# Substitutions in a nanobody against a transglycosylase SLT domain-containing protein

The target was a transglycosylase SLT domain-containing protein: MRLLAFLLLLLPGTVLAQPSPMALCRAAIASAEREYGLPAGLLAAIGRVESGRRDPVTGETGPYPWTMNAEGAGKYFPGKAEAVAEVRQLRAGGMRIIDVGCMQINLHHHPNAFSSIEEAFDPMANARYAARFLSELKAASGDWMTAAGHYHSHTPSRAEAYRAQVALRWPEEQRQAGSAPAWQPGWSNTPRPPAMGAPVTASLAGMSIRSAPPPTIIRSPGAMAEGERGRGLDAYRAMAIPLATGPSPSLLRGLPGVRG

The starting nanobody, numbered sequentially along its chain, was: EVQLVESGGGLVQAGGSLRLSCAASGFTFPIRLTTWYRQAPGKEREWVAAITDGGDTFYADSVKGRFTISRDNSKNTVYLQMNSLKPEDTAVYYCNVFTEDEYGGTEHYWGQGTQVTVSS

The predicted pose of the binder on its target:
């Protein structure tokens, strides 16, 4: 029964039938912001810091759902299936600290957030979890910008640097919040590429990642990881101030647990 | 060529004031954020204050009310006005400039630092 807007029928190449990966993140994030009563554009600004990349066709910058960061090495993938396969393989090889999706949810620090790796990459599930997490941080701190900093770290210098990066992007995301397409429930089941899409339901239920020390800032040696990587996530990681903690000089990938 | 020229450091007694400057030149991409960091001997580098290209300002709790970051666009210069200085403000102060190009590429540029010494 729904009549398409007359204007949409006049625009060739409408995204309503097959939205871009970035549009999936933006729609999911806008929906989650409304669902959790977040300030407009705040979660989107966090998403740009976490998984942002520039669309080479449109020139727009925005969060990207097929994004993974493994112990400071970030990658963007052309599709969900490729991203899921990489995370699955890294975990089978013993990698524990992996951030996934639009909002870069850390699977080690949030071991019960998702029931599968596929769900963790689902834009709506990912954004909804992030929105709940940010709401909890707001309740604890009483302030949205403090909560945004805590989304990344409770170490004061890291939280402050992070919230400045969020604040840099927030005004534009506020202006764009009204233009995000409405989330469509079928988008969680976005069709797989032909012939390769065996349904894989990897259970993450009870995926109890061994307790690891809190993450430390990874100081990149001046070069970003090569390949399909975007720039926003890696640049943020490189800018982060090293944790000013006690005498245990820990690297993210080489953290010597004090418990041996 | 890209240059960041920091200045304004020096020796000052507790309670005194200094104004640091970070003059930027030769950048071909928009400067999105300018940040002051500091590093005391034997300590990790510490975030101090930042100003966005839109003029929004942010401060570490340890300096709020005493430090003010500002920008003069006509001189392409960012300032850190430091009042009511304390011995614990003694550090090398670094200017960091964050740029974003038209392809979404980002870059950080660091100055060489300027020494601030606050005597008791």
């Amino acid at each position: 029964m729904r009549l398409l807007a007359f204007l949409l029928l006049l625009l060739p190449g409408t995204v309503l039938a097959q939205p871009s990966p970035m549009a999936l993140c933006r729609a999911a994030i806008a929906s989650a912001e409304r669902e959790y009563g977040l300030p407009a554009g705040l979660l989107a600004a966090i998403g740009r810091v976490e998984s942002g990349r520039r669309d080479p066709v449109t020139g727009e910058t925005g969060p990207y759902p097929w994004t993974m960061n493994a112990e400071g090495a970030g990658k963007y993938f052309p599709g969900k299936a490729e991203a899921v396969a990489e995370v699955r393989q890294l975990r089978a090889g013993g990698m524990r600290i992996i951030d996934v999706g639009c909002m870069q949810i850390n699977l080690h620090h949030h071991p019960n957030a998702f029931s599968s790796i596929e769900e963790a990459f689902d834009p709506m599930a990912n954004a909804r979890y992030a929105a709940r997490f940010l709401s909890e941080l707001k309740a604890a701190s009483g302030d949205w910008m403090t909560a945004a900093g805590h989304y990344h770290s409770h170490t004061p210098s890291r939280a402050e640097a992070y919230r400045a990066q969020v604040a840099l992007r927030w005004p534009e995301e506020q202006r764009q919040a009204g233009s995000a397409p409405a989330w469509q429930p079928g988008w969680s089941n976005t069709p797989r590429p032909p012939a390769m899409g065996a349904p894989v339901t990897a259970s993450l239920a009870g995926m109890s990642i061994r307790s690891a020390p809190p993450p430390t800032i990874i100081r990149s040696p001046g070069a970003m990881a090569e390949g399909e990587r975007g720039r926003g996530l890696d640049a943020y990681r490189a800018m982060a101030i090293p944790l000013a903690t006690g005498p245990s000089p820990s690297l993210l990938r080489g953290l010597p647990g004090v418990r041996g | 060529e890209v240059q960041l020229v920091e200045s304004g450091g020096g020796l000052v007694q507790a309670g005194g004031s200094l104004r640091l400057s970070c003059a930027a030149s030769g950048f071909t991409f928009p400067i999105r954020l300018t940040t002051w960091y500091r590093q005391a001997p034997g300590k990790e580098r510490e975030w101090v204050a930042a100003i966005t290209d839109g003029g929004d300002t942010f401060y570490a709790d340890s300096v709020k009310g005493r430090f003010t970051i500002s920008r003069d666009n006509s001189k392409n210069t960012v300032y850190l006005q430091m009042n009511s200085l304390k011995p614990e403000d003694t550090a090398v102060y670094y200017c960091n400039v964050f740029t974003e190009d038209e392809y979404g590429g980002t870059e950080h540029y660091w100055g060489q630092g300027t020494q601030v010494t606050v005597s008791s």

Every structure and outcome here reflects a computed view of the interface rather than a laboratory measurement.

## E102L + G104Q + T106R

These three CDR3 substitutions were together predicted to be affinity-neutral. Binder position 102 had no steady partner before or after, and Q104 lost the glycine's faint contact with target R54. T106 had grazed target A235, whereas R106, in a different pose, lay against target Q165 and near the positive R169. Charge repulsion may have offset the added packing. The starting design was kept.

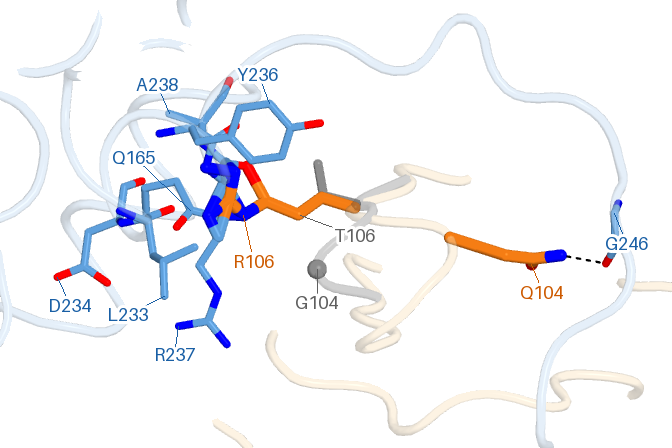
T106R and G104Q are shown near target Q165 and Y236, the old binder laid onto the new pose, with old side chains gray, new ones orange and target residues blue. Throughout, dashed lines are the polar contacts of just the one model drawn; the description keeps to bonds found in a majority of the models.

## R32H

The R32H variant was judged far worse in predicted binding than the starting design. In CDR1, R32 had rested against target L168, despite the like charge of target R48 nearby. With histidine, the binder could not be placed reliably. Histidine should ease that repulsion, so the loss suggested that arginine's reach or charge was worth more than it cost. R32 stayed.

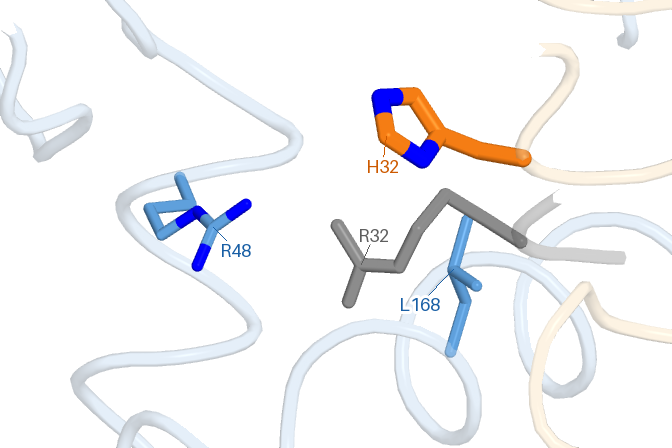
R32H is shown with target R48 and L168.

## D53F + D101Q + E102Q

The computed effect of this combination was strongly unfavorable for binding. D53 in CDR2 had only brushed target L168, while D101 and E102 in CDR3 had no steady partners. The variant, stripped of three negative charges, had no dependable pose and was dropped. The sparse earlier contacts did not explain so large a loss.

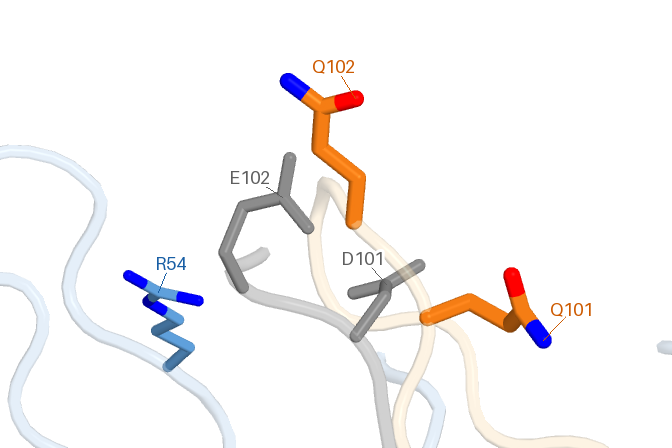
D101Q and E102Q are shown with target R54, the variant laid onto the earlier pose.

## F98L + Y103D + E107Q

These substitutions were predicted to make the nanobody a stronger binder than the starting design. The pose changed, and all three CDR3 positions made new contacts. F98 had leaned on target L168, whereas the smaller L98 met target Q165. Y103 had only skimmed target R54, but D103 formed a backbone-to-backbone hydrogen bond with it. Q107 lay against target R210, where E107 had lacked a partner.

The bond to R54 did not involve aspartate's charged group, so a better-seated loop was a plausible explanation, although no single substitution could take the credit. This variant became the best design so far.

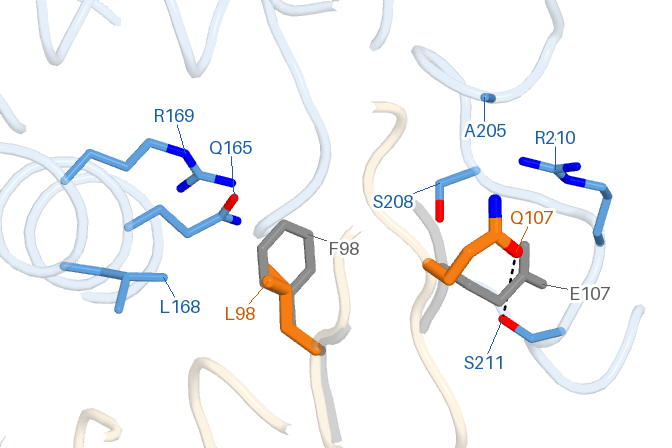
F98L and E107Q are shown with target Q165, L168 and R210, the old binder laid onto the new pose.

## T106E

Predicted affinity was severely compromised by T106E. In the best design so far, binder T106 hydrogen-bonded to target R169. Glutamate replaced that bond with a salt bridge, and the binder took a different pose. The attractive charge pair did not explain the loss, though the longer side chain may have been hard to fit into the earlier arrangement. Threonine was retained.

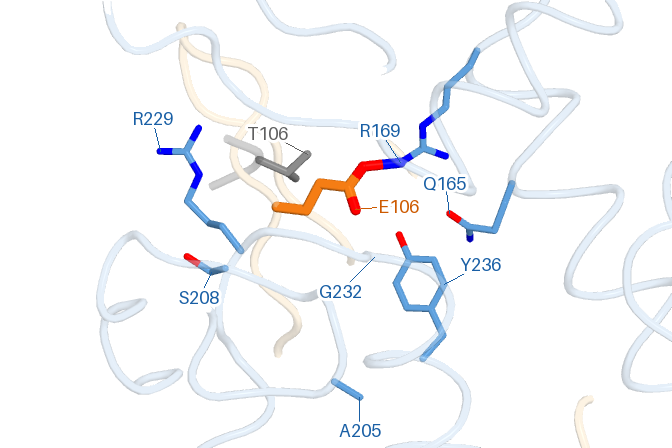
T106E is shown with target Q165, R169 and Y236.

## H108F

With H108F, modelled target engagement improved over the best design so far. H108 in CDR3 had sat against target E228; after a shift in pose, F108 lay against target Y236, a helix residue. A nonpolar phenyl ring is well suited to packing with tyrosine, which probably accounted for the gain. The substitution was carried forward.

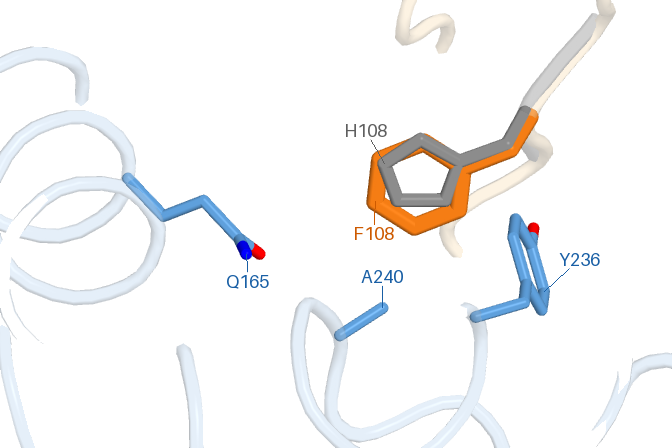
H108F is shown with target Q165, Y236 and A240, the old binder laid onto the new pose.

## E100W

E100W was predicted to be sharply affinity-reducing. E100 in CDR3 had formed salt bridges with target R48 and R169, helix residues distant in sequence but close in the modelled fold. Bulky, uncharged tryptophan could replace neither bridge, which was probably why no convincing pose emerged. Glutamate stayed.

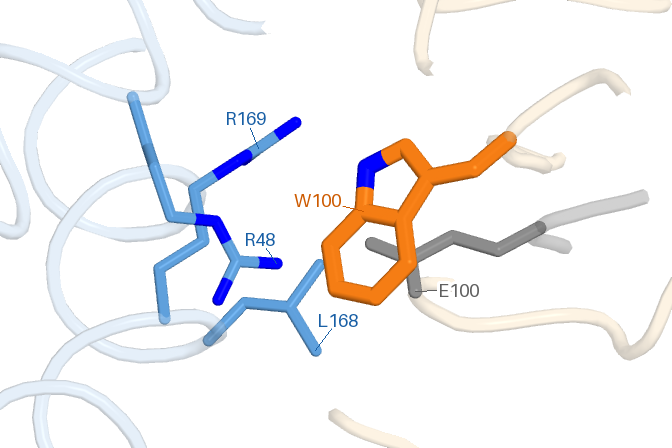
E100W is shown with target R48, L168 and R169.

## Y59F

Against the best design so far, the predicted binding of Y59F was judged about equivalent. Y59 in CDR2 had made only glancing contact with target E160, and F59 had no steady partner in a shifted pose. The tyrosine hydroxyl apparently contributed little. The substitution was not adopted.

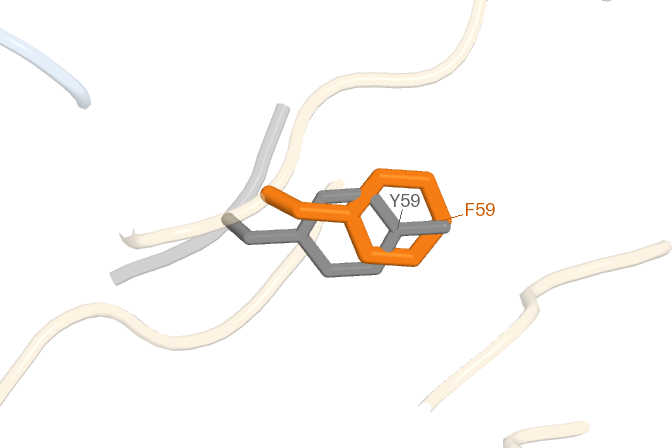
Y59F is shown with no target residue close enough to be drawn.

## L98I

The modelled effect of L98I was unfavorable for binding. Binder L98 had rested on target Q165, whereas I98 met the neighboring A164 in a different pose. The two side chains are the same size, but isoleucine branches closer to the backbone, so shape seemed to matter against this helix. Leucine was kept.

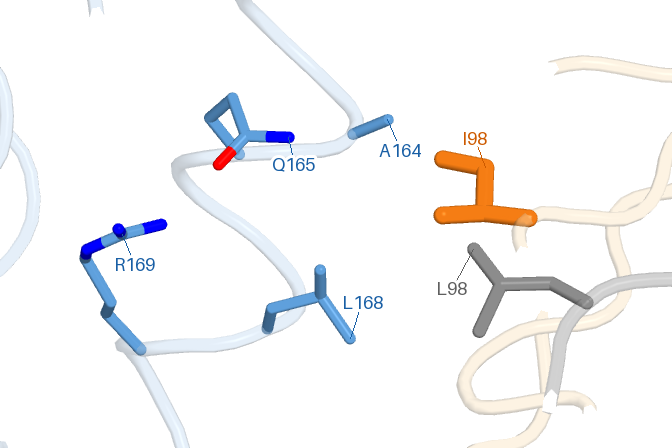
L98I is shown with target A164, Q165, L168 and R169.

## F108W

F108W was predicted to leave the nanobody a far weaker binder than the best design so far. Binder F108 had lain against target Y236, but W108 instead contacted target Q165 and A235 in a different pose. The larger indole may not have fitted where the phenyl ring did. Phenylalanine remained.

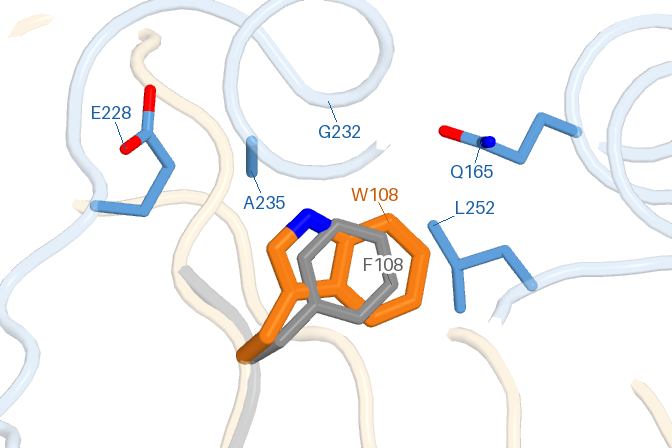
F108W is shown with target Q165 and A235, the old binder laid onto the new pose.

## Y59H + Q107V + Y109K

Computed affinity was compromised in this variant. H59 lost the tyrosine's marginal contact with target E160. Binder positions 107 and 109 had no steady partners before or after, as Q107 no longer met target R210 in the best design so far. The pose shifted, but the contacts offered no clear cause for the loss. The set was discarded.

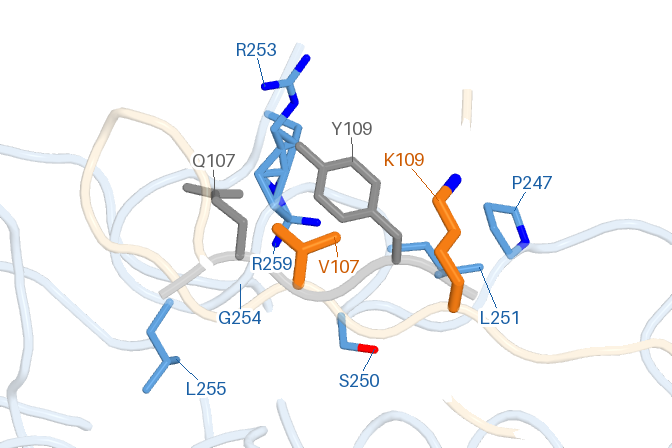
Q107V and Y109K are shown with target S250, L251 and R253.

## Y59T

With Y59T, predicted target engagement was comparable to that of the best design so far. The pose differed, and the binder's light touch on target E160 disappeared. As with Y59F, the result suggested that this side chain carried little of the interface. Tyrosine was left in place.

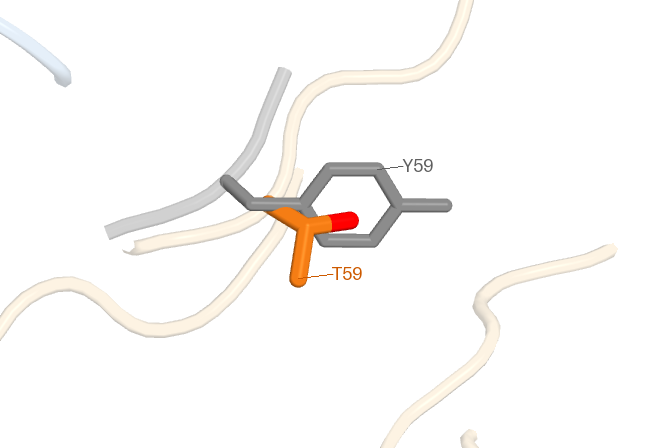
Y59T is shown without target residues, none being near enough to draw.

## L33W

The prediction marked L33W as strongly affinity-reducing. L33 in CDR1 had nestled against target A164, and with tryptophan the binder found no reliable placement. Alanine lets a partner approach a helix closely, so a much larger side chain may have crowded the site. Leucine was retained.

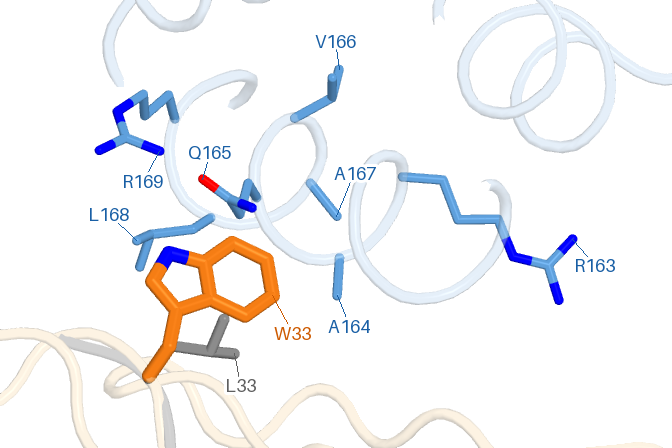
L33W is shown with target A164, A167 and L168, the variant laid onto the earlier pose.

## G104Q + G105H + T106R

The modelled binding of this variant was judged far worse than that of the best design so far. Binder G104 had brushed target G52 and R54, G105 had no steady partner, and T106 had hydrogen-bonded to target R169. No trustworthy pose remained, and the variant was dropped.

Losing both glycines may have restricted the loop, while arginine could have repelled R169. However, G104Q and T106R had been tolerated alongside E102L in the starting design. Both the background and the third substitution differed here, so the cause could not be isolated.

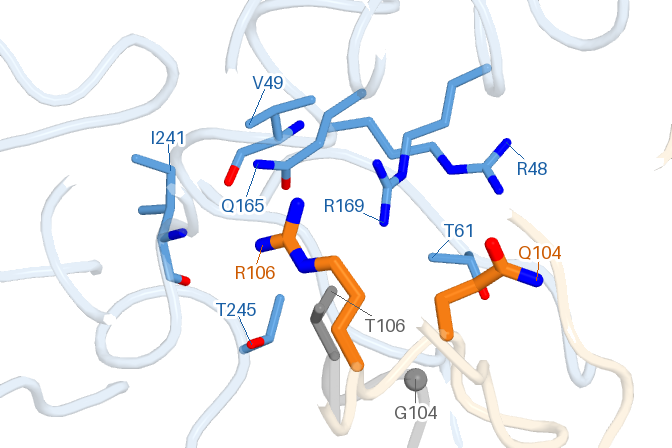
T106R and G104Q are shown with target R48, Q165 and R169, the variant laid onto the earlier pose.

## The final design: F98L + Y103D + E107Q + H108F

The best design overall had this sequence: EVQLVESGGGLVQAGGSLRLSCAASGFTFPIRLTTWYRQAPGKEREWVAAITDGGDTFYADSVKGRFTISRDNSKNTVYLQMNSLKPEDTAVYYCNVLTEDEDGGTQFYWGQGTQVTVSS

Its predicted binding was far better than that of the starting nanobody, and its interface was modelled with moderate confidence.

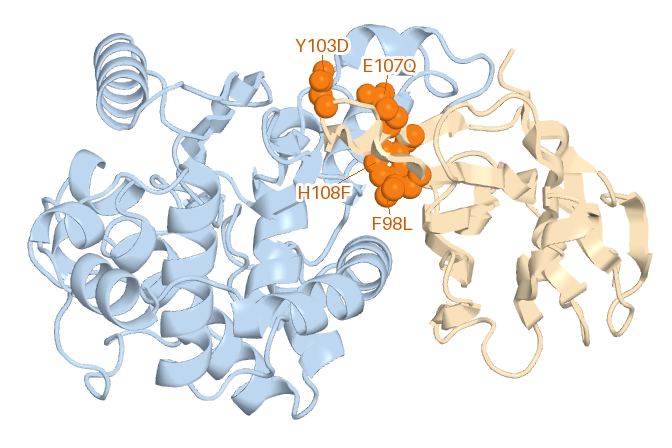
The whole final complex is shown with the target pale blue, the binder pale orange and the side chains that differ from the start as orange spheres.

## What the target wanted from a binder

The predictions favored close packing along the target's helical surface from S157 to L168, supplied by binder R32, L33, W47, T52, F58 and L98. Shape appeared to count as well as hydrophobicity: leucine was preferred to tryptophan at 33 and to isoleucine at 98. At 108, phenylalanine met target Y236 and outperformed both histidine and tryptophan.

Polar contacts completed the favored interface. Binder E100 bridged target R48 and R169, the small polar T106 hydrogen-bonded to R169, and the long, basic R32 paired with target E172. Binder E102 and D103 held target R54, a strand residue, through hydrogen bonds involving backbone.

Binder position 59 tolerated phenylalanine or threonine without gain. The predictions argued against tryptophan at 33, 100 or 108 and histidine at 32, and less specifically against the combinations that removed several acidic residues or the glycines at 104 and 105. They also disfavored glutamate at 106, where a new salt bridge came with a poorer interface overall.